# Antibody variants against a Lactobacillus N-acetyltransferase

The surface this antibody Fv covers on a Lactobacillus N-acetyltransferase is built from helices, neighbouring strands and loops, and mixes hydrophobic side chains with charged ones. All structures here are computed, and every statement about binding is a prediction drawn from a modelled interface, not a measurement.

Target sequence: MYNPQDPHQFFETYDNNDVLVCRWTMDQIDRKDGTVWVMNHFFFVPTEDSKKSMPRLLDDEMDTVLDIAKESGYPIWPLDPLIIDYFEKHPEFHQIWYHRPFKR

Starting design: VH: QVQLVQSGAEVKKPGASVKVSCKGSGYTFTDYTMHWVRQAPGQRLEWIGEIIPSIGLAYYNQKFKGRVTLTVDISASTAYMELSSLRSEDTAVYYCARGNEPYSPLGGLAVWGQGTLVTVSS VL: DVVMTQSPLSLPVTPGEPASISCRSSQSLELLYGSIWLNWYLQKPGQSPQLLIYGASNRASGVPDRFSGSGSGTDFTLKISRVEAEDVGVYYCMQNNVPPHTFGQGTKVEIK

Predicted structure:
């Protein structure tokens, strides 16, 4: 649950059987050009059905990320490969991407 | 020109520690990830870990967790790798390597230091 | 850990001929939305490694166009269209998808 007073956010999502599905973090870091949210840990629990359900799960988690960026006014610095993959393919996240690499 | 210059060769006994330095020049040190990779004689390259200098955040290969520490001195544009509790199998050339693009840990290792031979012998 | 397996491990070549090196991963390197973070390096005798290819198919700056990379899923290939004497050394593939990042065993390319 997002707490705007806490610079260190930790999220866990469980399925209907209370089994952990994913775990991820957002941490505020001060840089010379402003405060940013770093996303360097995204853990997704692999299961037989995980690839099928993962796009919907990621959309839900990334909606939370987008809301936090908008509310805080801080961009996101994605450092986890899964999150970078998501951001690259979802143009609505390019506006909040801290120093998005020049396209290749 | 972008350059990474490492400290010189070291000879150590088992149980000792070694600290290898890597000085970057010709680029903005805090904009790129710094990686450490080693190569034992006749063996494949092995990733040790990476550090993001601007925030001091390091990720480690679990094989080395507890024995390796990655640090930076931003004012000196220098990265350090310290490996403790050395064993004979730690004998290798240790490389620092800078990421390919700024602000990304992905895209490969574009700039490499010259390597530092660490020899661990009784 | 993702295991990277190269073949062949030794590749004698004649200058002017093509060469091909295979790299196979123990799991797919296609991330959910299609990104692939597979890299190729050349380590010439007595030198540090140098980046040839990143993201499976992108040539690094200054790399001649005789080098090309391809592949998807678990199977990746580095091709040299016309081998030159300066291309000798050990070629490594590396995955950047999942920490710990891991390298293949290496393929030693040498003039026969």
């Amino acid at each position: 649950m997002y707490n705007p007073q806490d610079p260190h956010q930790f999220f866990e999502t469980y399925d209907n059987n209370d089994v952990l599905v994913c775990r991820w973090t957002m941490d505020q870091i001060d840089r010379k050009d402003g405060t940013v949210w770093v996303m360097n840990h995204f853990f997704f629990v692999p299961t037989e059905d995980s690839k099928k359900s993962m796009p919907r799960l990621l959309d839900d988690e990334m909606d939370t990320v987008l809301d936090i960026a908008k509310e805080s006014g801080y961009p996101i610095w994605p450092l986890d490969p899964l999150i970078i993959d998501y951001f690259e393919k979802h143009p609505e996240f390019h506006q909040i991407w801290y120093h998005r690499p020049f396209k290749r | 020109q972008v350059q990474l210059v490492q400290s010189g060769a070291e000879v150590k006994k088992p149980g000792a520690s070694v600290k290898v330095s890597c000085k970057g020049s010709g680029y903005t040190f805090t904009d790129y990830t710094m990686h450490w990779v080693r190569q034992a004689p006749g063996q494949r390259l092995e990733w040790i870990g990476e550090i993001i200098p601007s925030i001091g955040l390091a990720y480690y290969n679990q094989k080395f967790k507890g024995r390796v520490t990655l640090t930076v001195d931003i004012s000196a544009s220098t990265a350090y790798m310290e490996l403790s509790s050395l064993r004979s199998e730690d004998t290798a050339v240790y490389y620092c390597a800078r990421g390919n693009e700024p602000y990304s840990p992905l895209g490969g290792l574009a700039v490499w230091g010259q390597g530092t031979l660490v020899t661990v012998s009784s | 850990d993702v295991v990277m397996t190269q073949s062949p491990l030794s590749l004698p070549v004649t200058p002017g001929e093509p060469a091909s090196i295979s790299c196979r991963s123990s799991q797919s390197l296609e991330l959910l939305y299609g990104s692939i973070w597979l890299n190729w390096y050349l380590q010439k005798p007595g030198q540090s490694p140098q980046l040839l290819i990143y993201g499976a198919s992108n040539r690094a700056s200054g790399v001649p166009d005789r080098f090309s990379g391809s592949g998807s899923g678990t199977d990746f290939t580095l091709k040299i269209s016309r081998v030159e004497a300066e291309d000798v050394g050990v070629y490594y593939c590396m995955q950047n998808n999942v920490p710990p990042h891991t390298f293949g065993q290496g393929t030693k390319v040498e003039i026969k």

Binder residues are marked VH or VL and numbered sequentially along each chain. Each variant is made from, and compared with, the baseline: the best design so far, initially the starting design.

## Variant 1

VL Gly34 only grazes the target's Asp85 and Lys89. What does alanine in place of Gly34 do?

Result: Predicted affinity decreases sharply, and no reliable pose emerges. Since alanine adds just a methyl group, this CDR-L1 turn may need a backbone shape that glycine adopts most easily.

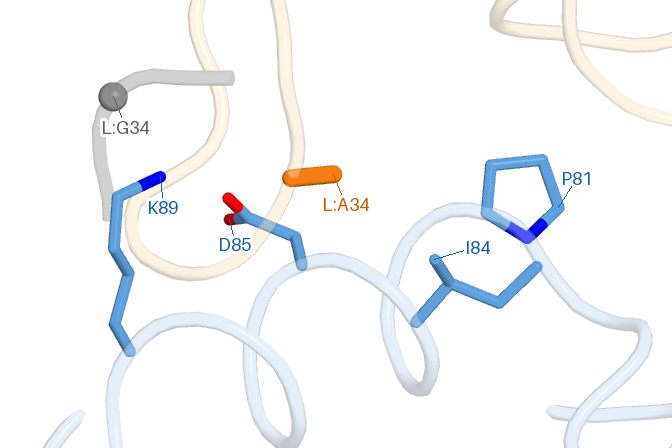
Alanine (orange) in place of VL Gly34 (gray), laid onto the baseline pose, with target Pro81, Ile84, Asp85 and Lys89 (blue). Throughout, dashed lines are the polar contacts of just the one model drawn; the text follows the consensus of the predictions, so the two can differ.

## Variant 2

VH Tyr103, in CDR-H3, lies against target Trp77, Tyr98 and His99 and makes a backbone hydrogen bond to Trp77. Does phenylalanine in place of Tyr103 matter?

Result: Predicted affinity is about the same, so the baseline keeps tyrosine. Phenylalanine makes the same contacts, suggesting that the hydroxyl contributes little.

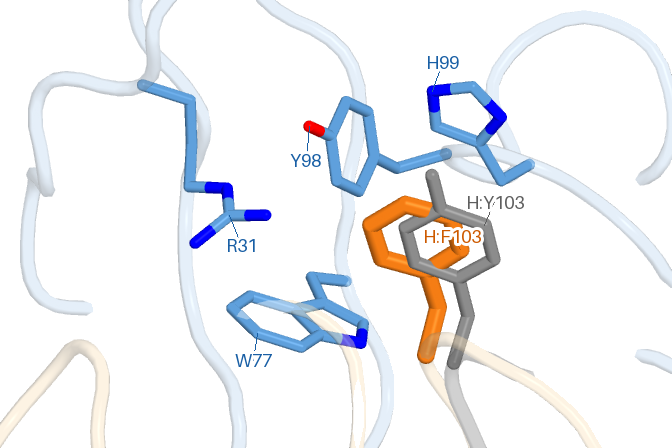
Phenylalanine in place of VH Tyr103, with target Arg31, Trp77, Tyr98 and His99.

## Variant 3

Glycine in place of VH Tyr103 removes the side chain that meets target Trp77, Tyr98 and His99. What follows?

Result: The variant is predicted to bind far more weakly, and its placement is uncertain. Lost ring packing and a floppier loop are both plausible causes.

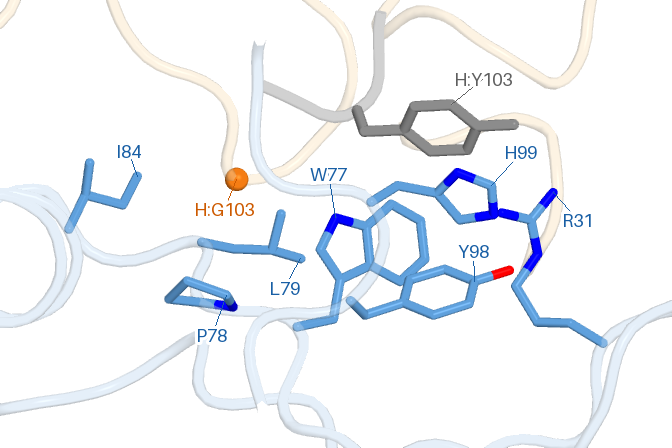
Glycine in place of VH Tyr103, laid onto the baseline pose near target Trp77, Tyr98 and His99.

## Variant 4

How does arginine in place of VH Tyr103 fare against the same target rings, Trp77, Tyr98 and His99?

Result: Predicted affinity decreases, though less steeply than with glycine. There is no dependable pose to inspect. Arginine's flat, charged tip can stack on aromatic rings, so it may partly substitute for tyrosine.

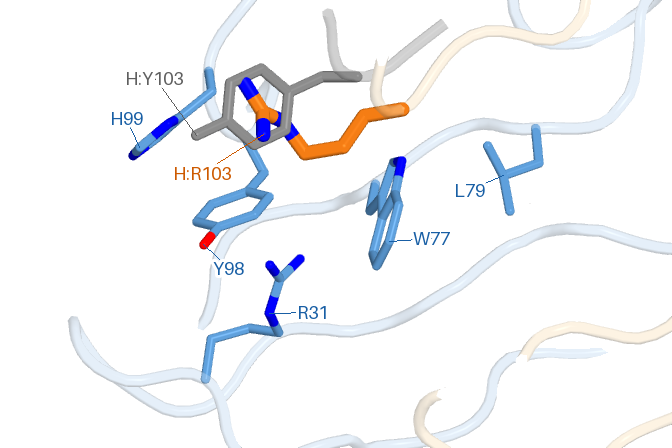
Arginine in place of VH Tyr103, with target Arg31, Trp77, Tyr98 and His99.

## Variant 5

Tryptophan in place of VH Tyr103 brings a larger ring system to the contact with target Trp77, Tyr98 and His99. What is the effect?

Result: Much weaker binding is predicted, without a settled pose. Being aromatic is apparently not enough, and the fused rings may be too bulky here.

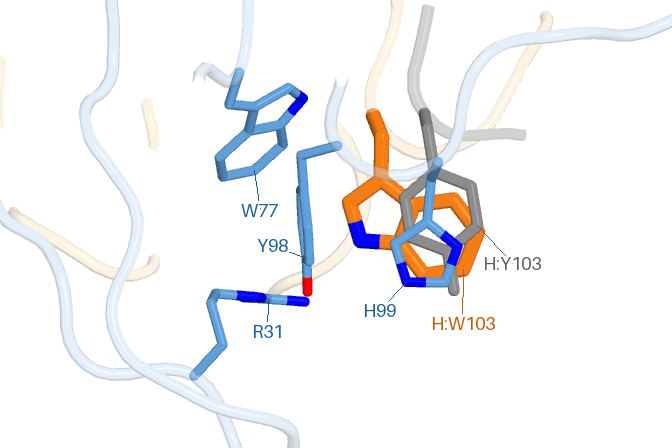
Tryptophan in place of VH Tyr103, with target Arg31, Trp77, Tyr98 and His99.

## Variant 6

VL Ser35, in CDR-L1, sits against target Asp85 and hydrogen-bonds to it through both backbone and side chain. What happens with tyrosine in place of Ser35?

Result: Predicted affinity falls steeply, and the complex cannot be modelled with confidence. Tyrosine's hydroxyl probably lies too far from the backbone to reproduce serine's close hold on the carboxylate.

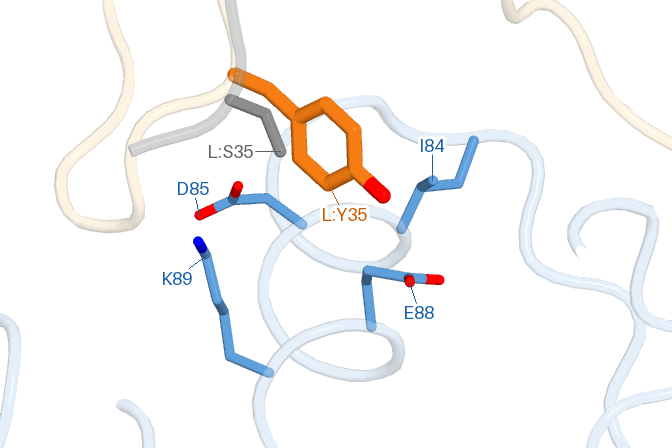
Tyrosine in place of VL Ser35, with target Ile84, Asp85, Glu88 and Lys89.

## Variant 7

VL Tyr33 rests against target Asp85, Tyr86, Lys89 and His90, with a backbone hydrogen bond to Asp85. How does asparagine in place of Tyr33 compare?

Result: It is predicted to bind far more weakly, and its position on the target is unresolved. A short amide likely cannot cover the surface that the ring spans.

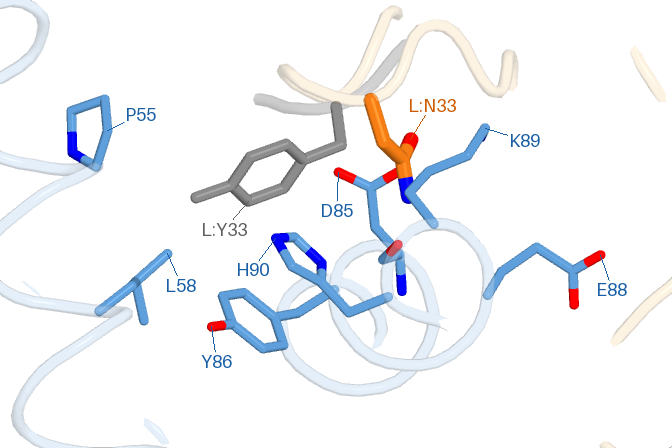
Asparagine in place of VL Tyr33, laid onto the baseline pose near target Asp85, Tyr86, Lys89 and His90.

## Variant 8

VH Pro105, in CDR-H3, nestles against the target's hydrophobic Leu79 and Ile84. What comes of tryptophan in place of Pro105?

Result: Predicted affinity decreases greatly, leaving no trustworthy pose. The swap may both overfill a snug site and remove the constraint proline puts on the loop.

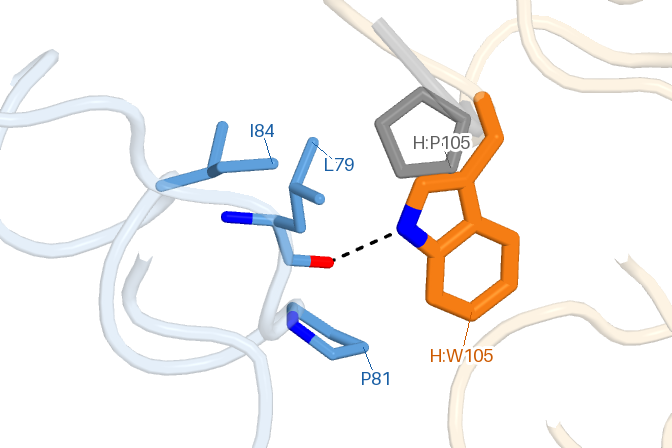
Tryptophan in place of VH Pro105, with target Leu79, Pro81 and Ile84.

## Variant 9

Leucine in place of VL Tyr33 puts an aliphatic side chain where the ring meets target Asp85, Tyr86, Lys89 and His90. How does the design respond?

Result: Binding is predicted to be far weaker, and no clear pose forms. Taken with the asparagine variant, this suggests that the site needs tyrosine's reach, flat face or hydroxyl, beyond simple hydrophobicity.

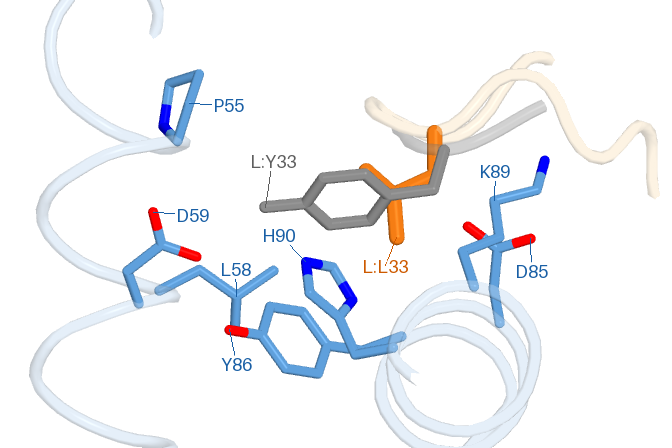
Leucine in place of VL Tyr33, with target Asp85, Tyr86, Lys89 and His90.

## Variant 10

What does histidine in place of VL Gly34 do, where glycine brushes target Asp85 and Lys89?

Result: Predicted affinity drops a long way. The contacts cannot be assigned reliably, but the similar outcome with little alanine points more to backbone geometry than to bulk.

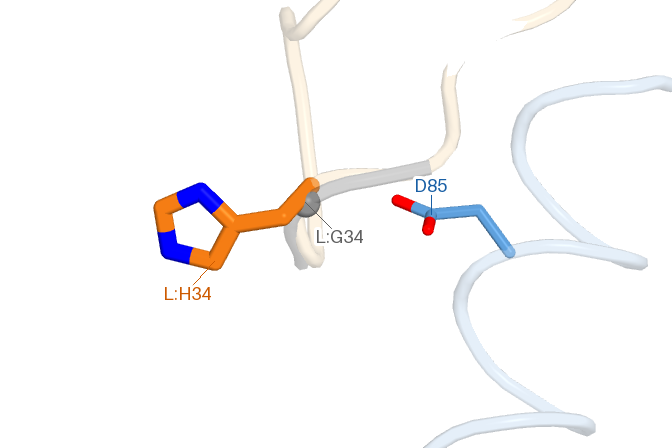
Histidine in place of VL Gly34, laid onto the baseline pose near target Asp85.

## Variant 11

VH Leu106, in CDR-H3, presses against target Pro81 and Ile84. What changes with methionine in place of Leu106?

Result: Predicted affinity holds roughly steady, and leucine stays. Methionine only skims target Ile84 and Glu88, while VL Trp37 gains contact with target Pro81 and Ile84, and VH Ser54 with target Trp77. These gains may offset the lost leucine packing.

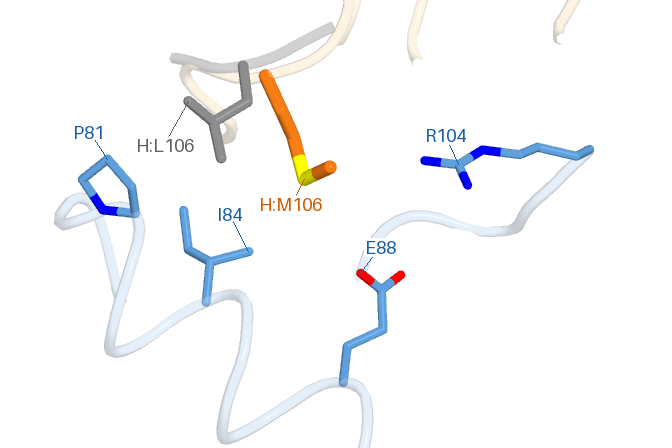
Methionine in place of VH Leu106, with target Pro81, Ile84, Glu88 and Arg104.

## Variant 12

Isoleucine in place of VH Tyr103 offers a branched side chain to tyrosine's target partners, Trp77, Tyr98 and His99. What is the outcome?

Result: This variant is predicted to bind much more weakly and lacks a well-defined pose. Of the swaps here, only phenylalanine matches tyrosine, implying a preference for a six-membered aromatic ring.

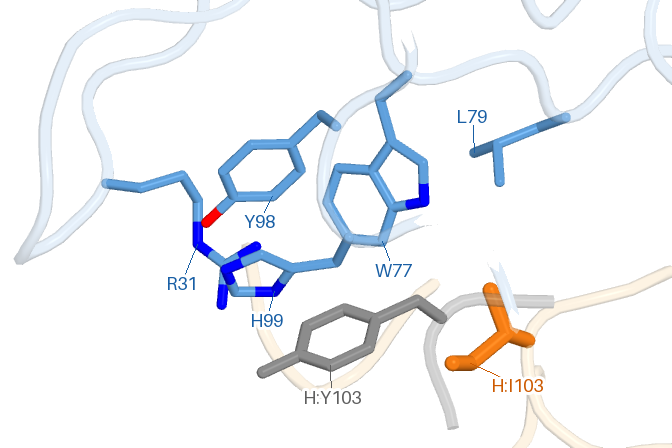
Isoleucine in place of VH Tyr103, with target Trp77, Leu79, Tyr98 and His99.

## Variant 13

VH Asp31, in CDR-H1, makes glancing contact with the target's Arg31. Does glutamate in place of Asp31 make a difference?

Result: Predicted affinity is essentially unchanged, so the starting design remains the baseline. Glutamate finds no lasting target contact, which suggests that this position is peripheral despite the opposite charge nearby.

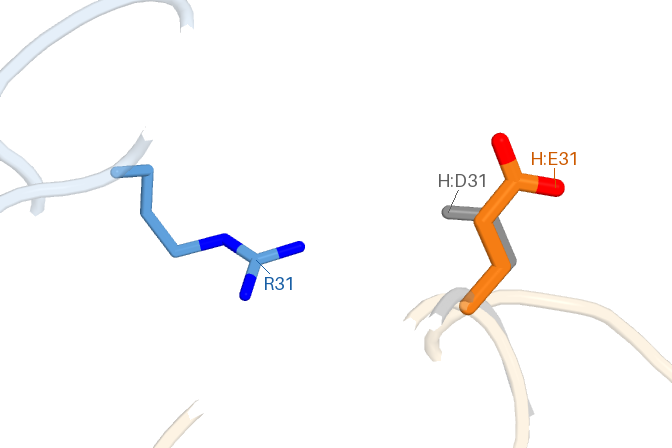
Glutamate in place of VH Asp31, with target Arg31.

## Variant 14

VH Tyr59, in CDR-H2, leans on the target's loop residue Asn40 and hydrogen-bonds to it. How does asparagine in place of Tyr59 fare?

Result: The variant is predicted to bind more tightly and becomes the baseline. Asparagine keeps a hydrogen bond to target Asn40 but loses the packing. A compact polar group may suit this loop, although the contacts alone do not explain the gain.

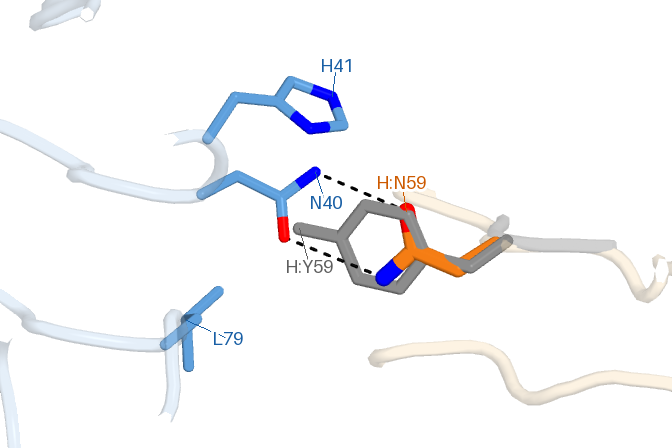
Asparagine in place of VH Tyr59, with target Asn40, His41 and Leu79.

## Variant 15

Lysine in place of VH Leu106 puts a positive charge where leucine meets target Pro81 and Ile84. What follows?

Result: Predicted affinity increases, and the swap joins VH Asn59 in the baseline. Lysine forms a salt bridge with target Glu88, despite lying near the target's like-charged Lys103. VL Ser35 gains a hydrogen bond to that glutamate, and VL Trp37 settles against target Pro81 and Ile84. The methionine variant shows this tryptophan packing with no net benefit, so the charge pairing is the likelier cause.

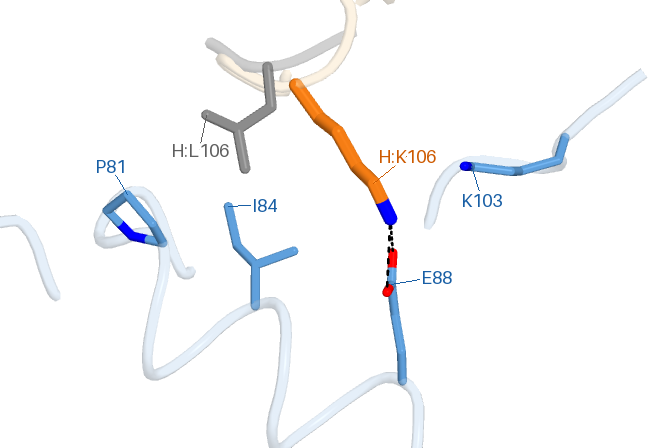
Lysine in place of VH Leu106, with target Pro81, Ile84, Glu88 and Lys103.

## Variant 16

In this baseline, VL Gly34 lightly touches target Asp85. What happens with asparagine in place of Gly34?

Result: Weaker binding is predicted, so glycine stays. Asparagine also just grazes Asp85, but VL Ser35 loses its backbone hydrogen bond to that residue, and VL Leu32 loses contact with target Met54. Asparagine tolerates glycine-like backbone angles better than most residues, which may explain a milder loss than with alanine or histidine, though the baseline also differs.

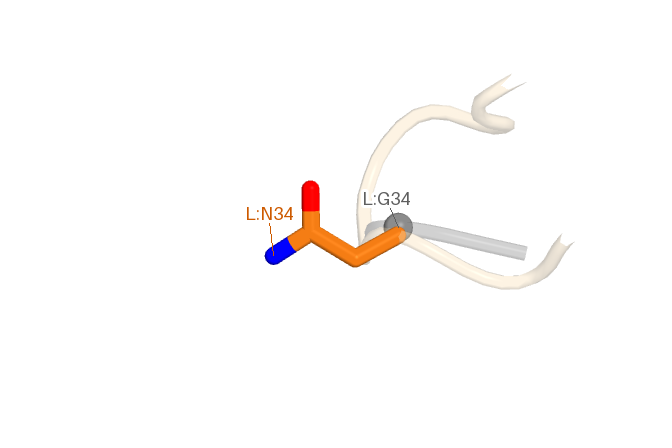
Asparagine in place of VL Gly34, with no target residue close enough to be drawn.

## Variant 17

VL Asn97, in CDR-L3, scarcely reaches target Pro81. What does leucine in place of Asn97 do?

Result: Predicted affinity increases greatly, and the swap is kept. Leucine fits against Pro81, whose nonpolar ring probably suits a hydrocarbon neighbour better than an amide. Elsewhere, VL Gly34 gains a backbone hydrogen bond to target Asp85, which may also help, while VL Leu32 loses contact with target Met54 and VL Ser35 loses its bond to target Glu88.

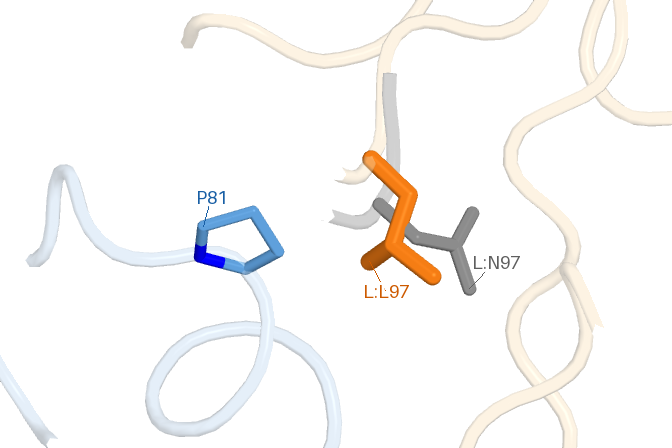
Leucine in place of VL Asn97, with target Pro81.

## The best design

Variant 17 ranks highest and is predicted to bind far more tightly than the start, with a confidently modelled interface. It carries asparagine in place of VH Tyr59, lysine in place of VH Leu106 and leucine in place of VL Asn97.

Final design: VH: QVQLVQSGAEVKKPGASVKVSCKGSGYTFTDYTMHWVRQAPGQRLEWIGEIIPSIGLANYNQKFKGRVTLTVDISASTAYMELSSLRSEDTAVYYCARGNEPYSPKGGLAVWGQGTLVTVSS VL: DVVMTQSPLSLPVTPGEPASISCRSSQSLELLYGSIWLNWYLQKPGQSPQLLIYGASNRASGVPDRFSGSGSGTDFTLKISRVEAEDVGVYYCMQNLVPPHTFGQGTKVEIK

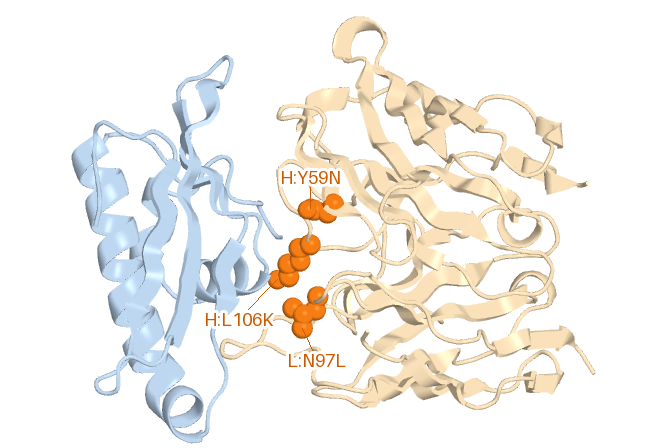
The whole final complex, with the target pale blue, the binder pale orange and the side chains that differ from the start as orange spheres.

## What this target wants from a binder

The predictions favor a CDR-L1 loop that holds target Asp85 with backbone hydrogen bonds from VL Leu32 through Ser35. Within it they prefer tyrosine at VL 33 for broad contact, glycine at VL 34 for the turn, and a small hydrogen-bonding serine at VL 35.

In CDR-H3, they favor tyrosine or phenylalanine at VH 103 against target Trp77, Tyr98 and His99, compact proline at VH 105 against target Leu79 and Ile84, and positively charged lysine at VH 106 to reach target Glu88. Target Pro81 is best served by hydrophobic partners, notably leucine at VL 97 alongside VL Trp37.

In CDR-H2, VH Ile52 and Ile55 cover the hydrophobic patch around target Trp77, although no swap tests them. Asparagine is preferred to tyrosine at VH 59 for unclear reasons, and its bond to target Asn40 is not among the final model's contacts.

The predictions argue against adding a side chain at VL 34, shrinking VL 33, putting bulky rings at VL 35 or VH 105, and removing or enlarging the ring at VH 103.